# Side-chain replacements in a minibinder against a BLUF domain

The target is an alphaproteobacterial member of the BLUF superfamily (sensors of blue light using FAD): MHRLVYFSNANLDLNLSAIEGMVEMSAERNRPRRISGALLYNGLNFLQILEGPRQALTPLYLQIRMDSRHSGVVKLVHERISMRSFPDWGMKLVCGAPEYVAVARETAPREGGLSAMVDGFFSVGQAAAFAEHR

The starting binder is a 66-residue miniprotein: MSIKEKNIKILKRQQDRLNKAIEEIAKIDPEKAKEIEQGVNTLYSIIFARILAADDSDLEFSDDDQ

The predicted pose of the binder on its target:
Amino acid sequence: MHRLVYFSNANLDLNLSAIEGMVEMSAERNRPRRISGALLYNGLNFLQILEGPRQALTPLYLQIRMDSRHSGVVKLVHERISMRSFPDWGMKLVCGAPEYVAVARETAPREGGLSAMVDGFFSVGQAAAFAEHR
Amino acid sequence: MSIKEKNIKILKRQQDRLNKAIEEIAKIDPEKAKEIEQGVNTLYSIIFARILAADDSDLEFSDDDQ
Repeated sequence: MHRLVYFSNANLDLNLSAIEGMVEMSAERNRPRRISGALLYNGLNFLQILEGPRQALTPLYLQIRMDSRHSGVVKLVHERISMRSFPDWGMKLVCGAPEYVAVARETAPREGGLSAMVDGFFSVGQAAAFAEHR
Repeated sequence: MSIKEKNIKILKRQQDRLNKAIEEIAKIDPEKAKEIEQGVNTLYSIIFARILAADDSDLEFSDDDQ
């Protein structure tokens, strides 16, 4: 059982509805492969957490790097894990767009020592939201 | 210029934009701006470290099958 976490720049043309669709399509694709996790969106970037068999995660990561809905994919974590943090879901969406930042920050997953990454990720979203409204 | 170098330049430009926004937030709420700055700097430090070490990380992942 492995965990991958990666960061990327979201395509600026995406709206929340498109991002929700991405998560639903990912859940449908990932469920039969025994992959679960979360997609975090902060208004500027994605932080995606994926858990599953190594053999399923490796080709999925290659597909993710080729997806035009984001760019600049950086793998931040790859580790062996003994227990899933997301056993009941295919994929969750945690959205920190400007009107949702506080709720997203409170409900975002922090398992596996991800707290500093997740906190920083939504701090980026807060600064980006301020810049975009100017 | 390599893909790695291009990615670092893009991220540095984004970080610079975020730092300018943080300076403006500091005029309104300096304690909140400090919290945001710490979080942004922490995340970007992690990102840059991983970009610079990417090949080692991929090899480590593959070698764990032994």

The site combines a helical stretch of the target, from M117 to A131, with strand residues F7, N9, V74 and L76. The binder meets it with two helices, which are followed by an acidic tail. All structures and binding changes described here are computed, and none has been confirmed by measurement. Replacements are always in the binder, and each mutant is compared with the parent, the best design up to that point.

1. Replacing K with N at position 32 and D with S at position 58 is thought to leave the binder about as able to bind the target. Residue 32, in helix 2, only grazes target Q126 in either form, and residue 58, in the tail, has no lasting contact. Neither charge seems to matter much, and the starting design remains the parent.

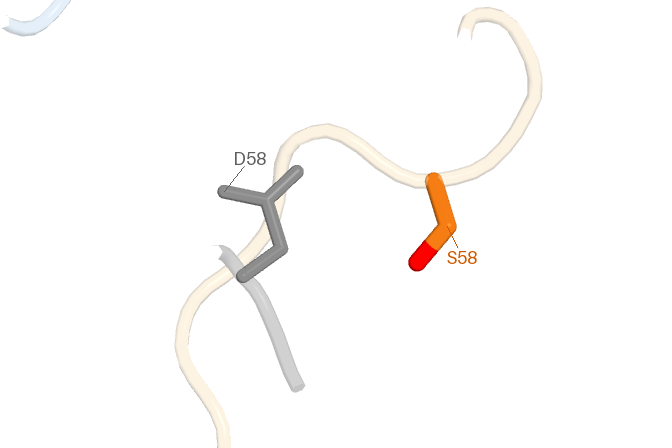
D to S at position 58, with the old binder laid onto the new pose and no target residue near enough to draw; close-ups show old side chains in gray, new ones in orange and target residues in blue. Dashes in these pictures mark polar contacts in a single prediction; the description keeps to bonds found in a majority of the models.

2. Judged against the parent, the mutant with N to T at position 7 and L to Y at position 18 has a far looser predicted hold. Both changes lie in helix 1. T7 brushes target G72 and V74 just as N7 does. Y18 keeps the leucine's contacts with target V124, A127 and A128 and also reaches L44. A rigid ring with a polar tip may fit this nonpolar patch poorly, although its effect is not isolated.

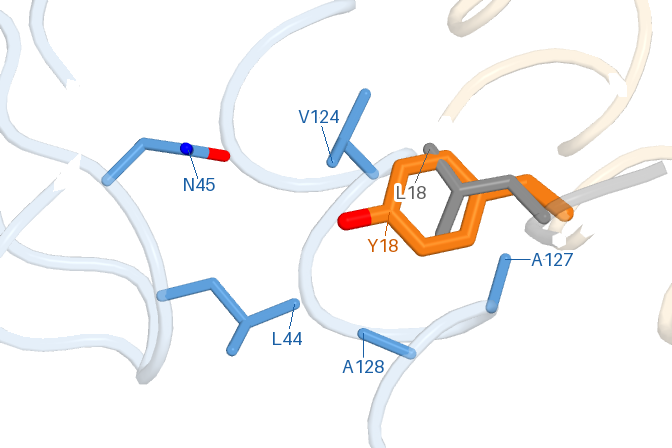
L to Y at position 18, with target L44, N45, V124, A127 and A128.

3. The combination of Y to W at position 44, I to V at 46 and R to L at 50 appears strongly detrimental to predicted binding. In helix 2, W44 gives up target V124 and scarcely reaches F7, while V46 still meets M117. L50 rests against target L76 but cannot make the arginine's hydrogen bond to its backbone. Binder I36 also loses target S123, so the cost may have several sources.

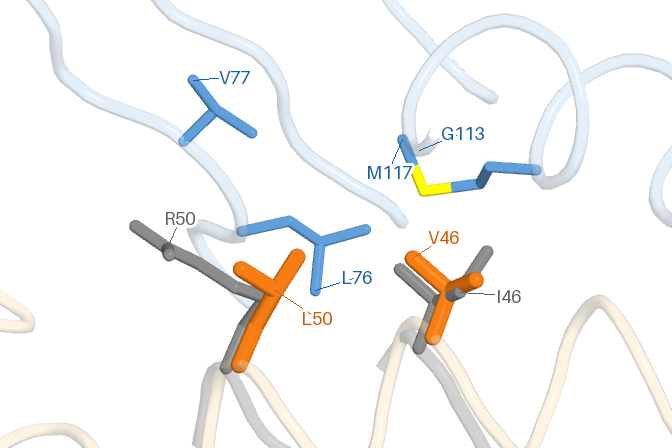
R to L at position 50 and I to V at 46, with target L76, V77, G113 and M117 and the old binder laid onto the new pose.

4. Introducing R to Y at position 17, L to W at 43 and R to P at 50 should make binding weaker. Y17 finds target A131, and W43 extends the leucine's contacts with target M117, G120 and F121 to F7, L47 and V124. However, binder I36 and Y44 lose contacts, and P50 lacks the hydrogen bond to target L76. Proline tends to disrupt a helix, and tryptophan may crowd the interface. Either could outweigh the added contacts.

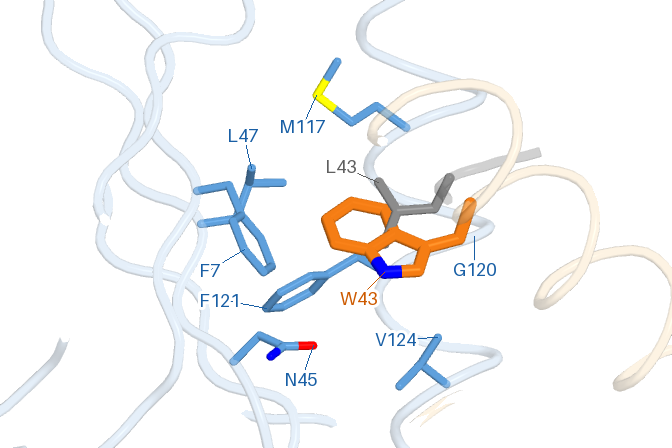
L to W at position 43, with target F7, N45, L47, M117, G120, F121 and V124.

5. Replacing L with Y at position 11 and G with N at position 39 is thought to leave the binder better able to bind. L11, in helix 1, only skims target F7 and N9. Tyrosine lies against both and against G72, and hydrogen-bonds to the backbones of N9 and G72. In helix 2, N39 reaches target D119 and hydrogen-bonds to S123, where glycine offers almost nothing. Both replacements plausibly help by filling space and pairing polar groups, despite a few contacts lost elsewhere. This mutant becomes the parent.

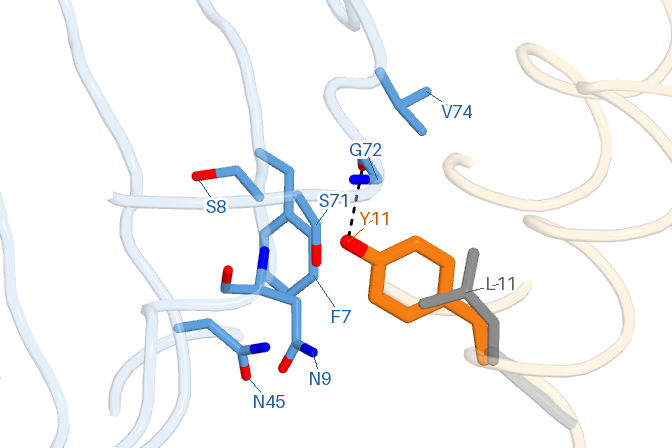
L to Y at position 11, with target F7, S8, N9, N45, S71, G72 and V74.

6. With K to Q at position 32 and F to I at position 61, the modelled hold is neither firmer nor looser than the parent's. Residue 32 again just brushes target Q126. In the tail, I61 keeps target T58 but loses the ring's contact with R54, which seems dispensable. The parent is retained.

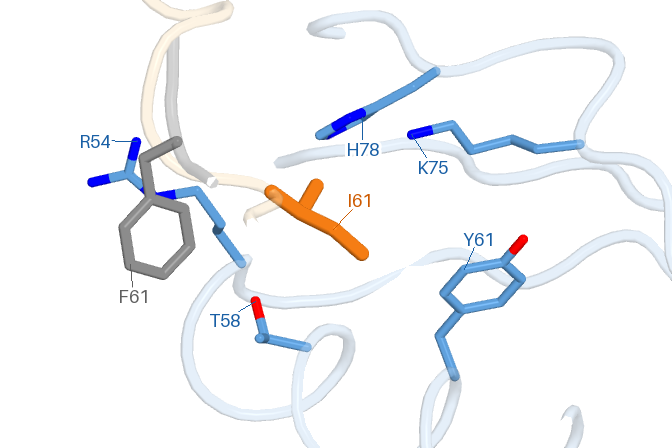
F to I at position 61, with target R54, T58, Y61, K75 and H78.

7. Together, I to M at position 10, L to F at 18 and L to Y at 43 appear very harmful to predicted binding. The mutant cannot be placed reliably on the target, so its contacts are unknown. In the parent, I10 is marginal, whereas L18 sits against target V124, A127 and A128, and L43 against F7, M117 and G120. Mutants 2 and 4 also put rings at one or the other of these leucines, which suggests that space is limited.

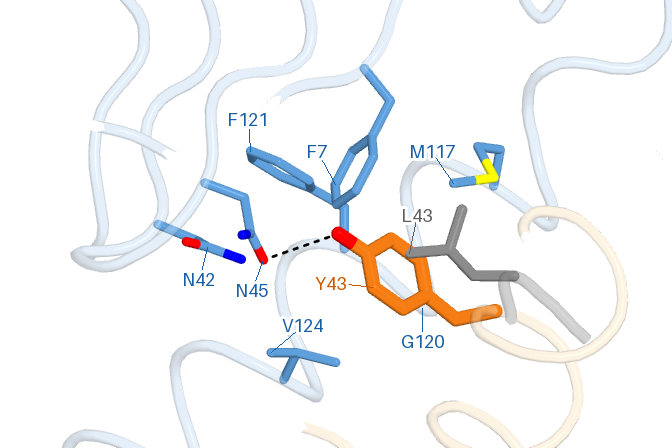
L to Y at position 43, with target F7, N42, N45, M117, G120, F121 and V124.

8. Changing I to V at position 28 and I to N at position 47 should make binding much weaker. Again, no dependable binding arrangement emerges. The parent's I28 meets target F130, and its I47 meets target F7. Shortening one isoleucine and making the other polar probably undermines the hydrophobic contact with these rings, but the two effects cannot be separated.

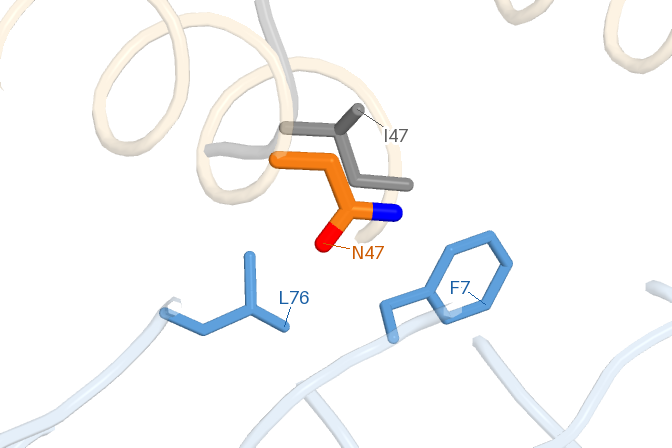
I to N at position 47, with target F7 and L76 and the mutant laid onto the earlier design's pose.

9. The mutant with A to V at position 21, R to E at 50 and E to V at 60 is expected to be better able to bind. V21, in helix 1, spans target A127 and A131, where alanine reaches only A127, and nearby binder E24 regains a salt bridge to target R134. E50 still lies against target L76, so the arginine's hydrogen bond seems unnecessary. V60 has no persistent contact, and binder L18 and I36 lose some of theirs. Better filling at position 21 is a reasonable but unproven explanation. All three replacements pass into the new parent.

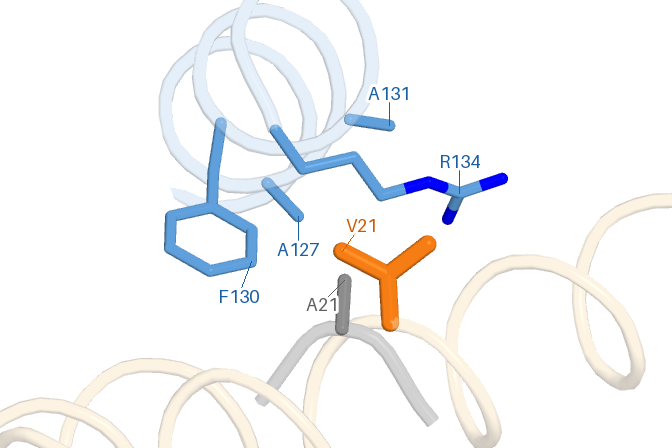
A to V at position 21, with target A127, F130, A131 and R134.

10. Relative to this parent, I to L at position 10, E to L at 50 and L to F at 59 give a far looser predicted hold. The binder shifts on the target, and none of the new residues keeps a stable contact. Position 10 loses its slight touch on target N9 and G72, position 50 loses L76, and position 59 loses Y61 and L62. As in mutant 3, leucine at 50 accompanies a large loss, so this position may prefer a long, charged side chain.

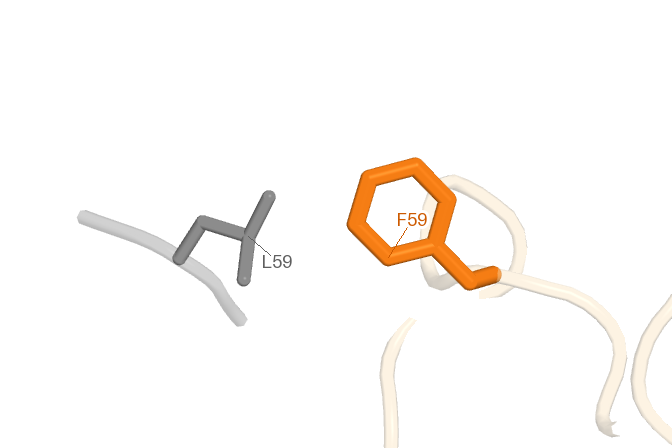
L to F at position 59, with the old binder laid onto the new pose and no target residue near enough to draw.

11. The pair I to F at position 46 and L to F at position 59 appears inconsequential for predicted binding. F46 meets target M117 as isoleucine does, while F59 loses target Y61 and only grazes L62. Since F59 is tolerated here, the other replacements are the likelier causes of the loss in mutant 10. The parent is unchanged.

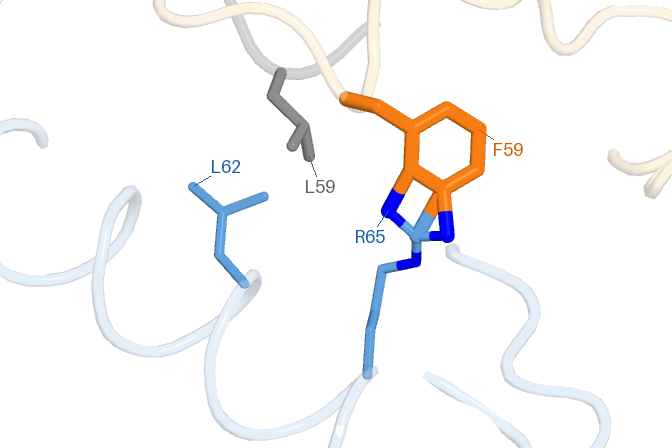
L to F at position 59, with target L62 and R65 and the old binder laid onto the new pose.

12. Changing Y to L at position 11, V to A at 21 and N to G at 39 should make binding weaker. These reversions remove Y11's hydrogen bond to the backbone of target G72, V21's contact with A127 and N39's hydrogen bond to S123. Binder L18 recovers target A127 and A128, apparently without compensating. The result supports the three larger side chains as a group, without ranking them.

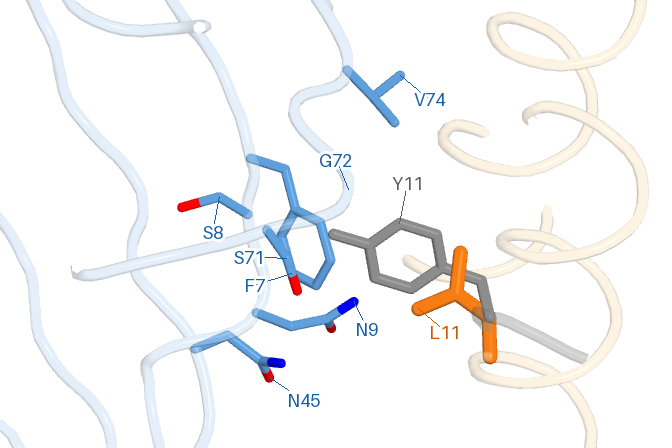
Y to L at position 11, with target F7, S8, N9, N45, S71, G72 and V74.

13. Replacing E with D at position 24, L with F at 43 and D with Q at 65 is thought to leave the binder less able to bind. D24 keeps the negative charge but seems too short, losing the salt bridge to target R134 and most of its contact with F130. F43 touches more of the target than leucine does, adding M117, F121 and V124, yet binder I36 loses target S123, as it does with W43. Q65 gives up only faint contacts with target H2 and R54.

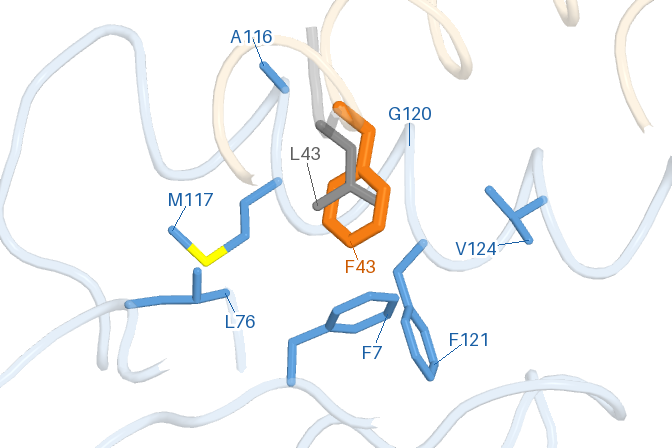
L to F at position 43, with target F7, L76, A116, M117, G120, F121 and V124.

14. Compared with the parent, the mutant with E to I at position 24 and L to F at position 59 has a looser computed hold. I24 still lies against target F130 but has no charge to pair with R134. F59 moves from target Y61 and L62 to R65. Because F59 is tolerated in mutant 11, the missing salt bridge is the more likely cause.

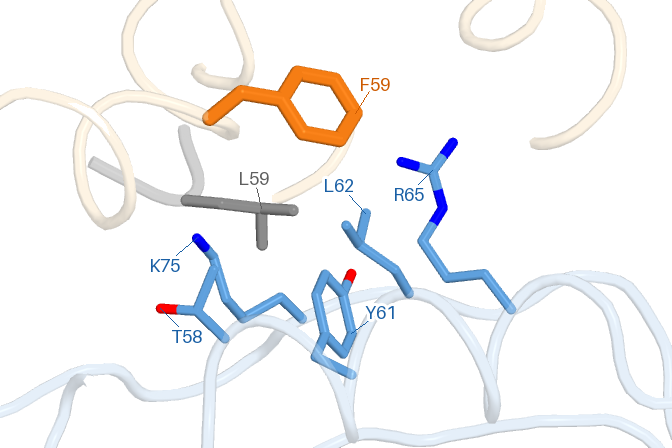
L to F at position 59, with target T58, Y61, L62, R65 and K75.

15. Taken together, N to L at position 7 and F to Y at position 48 appear beneficial to predicted binding. L7 meets target G72 as asparagine does, and residue 48, in helix 2, has no lasting contact in either form. Elsewhere, binder Y11 gains a hydrogen bond to target N9. The tail trades target Y61 and L62 for R65, which meets V60 and hydrogen-bonds to the backbone of S57. Leucine may steady helix 1, but the replaced residues' own contacts do not explain the gain. This mutant becomes the parent.

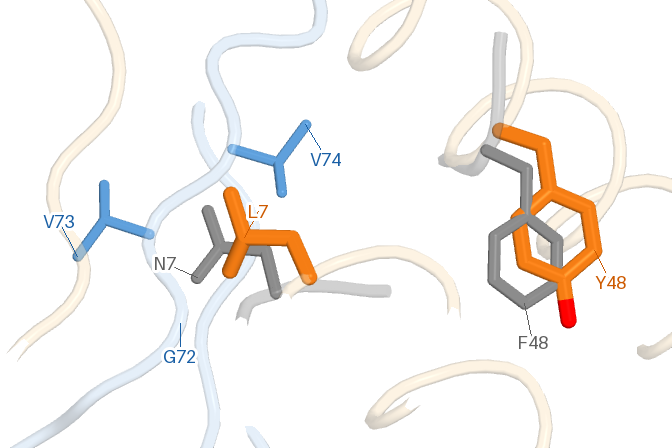
N to L at position 7 and F to Y at 48, with target G72, V73 and V74.

16. Introducing E to M at position 24 and I to V at position 25 should weaken binding. Methionine is long and still meets target F130, but it cannot form the salt bridge to R134. The shorter V25 keeps target F130 and loses A127. Both losses may contribute.

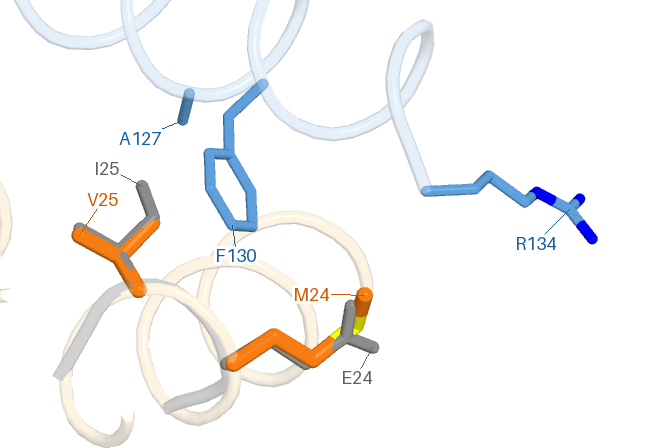
E to M at position 24 and I to V at 25, with target A127, F130 and R134.

17. Replacing S with T at position 2, K with Q at 12 and D with K at 64 is predicted to leave the binder about as able to bind. None of these positions holds a contact with the target before or after, which probably explains why even a charge reversal is tolerated. The parent stands.

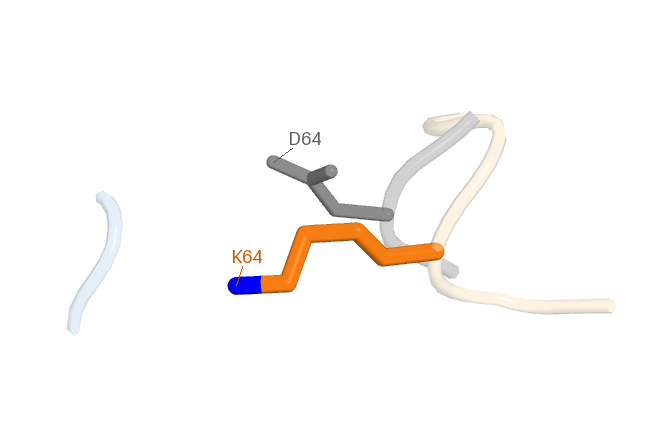
D to K at position 64, with no target residue near enough to draw.

18. Measured against the parent's predicted hold, that of the mutant with E to Q at position 24 and D to G at position 65 is looser. Glutamine nearly matches glutamate in shape and still touches target R134, but it loses the salt bridge and the contact with F130. G65 loses a hydrogen bond to target S71. Although never replaced alone, E24 appears from all its mutants to need both its length and its charge.

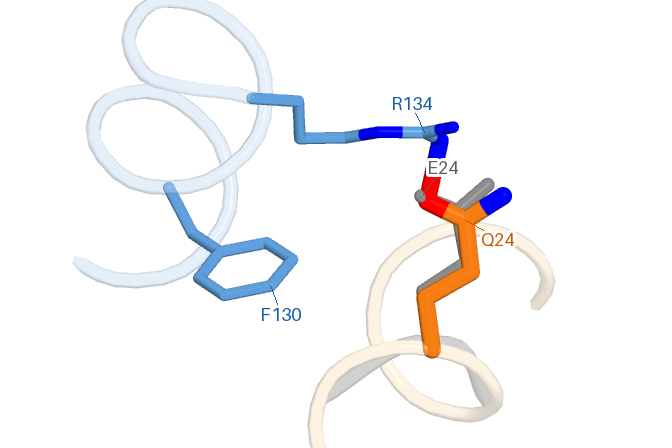
E to Q at position 24, with target F130 and R134.

The best design is mutant 15, which is predicted to bind far better than the starting design and has a confidently modelled interface. It carries L7, Y11, V21, N39, Y48, E50 and V60, and its sequence is: MSIKEKLIKIYKRQQDRLNKVIEEIAKIDPEKAKEIEQNVNTLYSIIYAEILAADDSDLVFSDDDQ

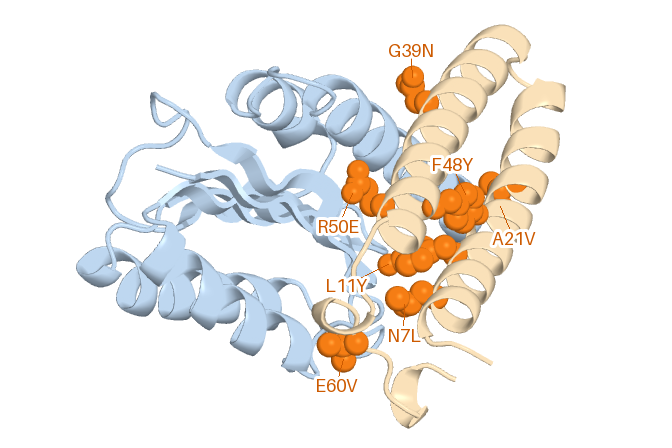
The final complex, with the target in pale blue, the binder in pale orange and side chains that differ from the start as orange spheres.

Against this target, the predictions favor an aliphatic core bordered by well-placed polar groups. In the binder's core, they favor leucine at 18 against target V124, leucine at 43 against F7, M117 and G120, and isoleucine at 47 against F7. Valine at 21 covers target A127 and A131, and isoleucines at 25 and 28 meet F130. Around the core, they favor tyrosine at 11, hydrogen-bonded to target N9 and G72, asparagine at 39, bonded to S123, and glutamate at 24, paired with R134. Binder position 50, beside target L76, accepts glutamate or arginine, while positions 2, 12, 32, 58, 61 and 64 tolerate the replacements tried. Leucine at 7 and tyrosine at 48 are favored as a pair, for reasons that remain unclear.

The predictions disfavor aromatic rings at binder positions 18 and 43, even when these add contacts, and a shorter or uncharged residue at 24. Smaller side chains at 25 and 28, a polar one at 47, and leucine or proline at 50 also accompany weaker predicted binding. Because every mutant combines replacements, these preferences are inferences, and they are firmest where several mutants agree.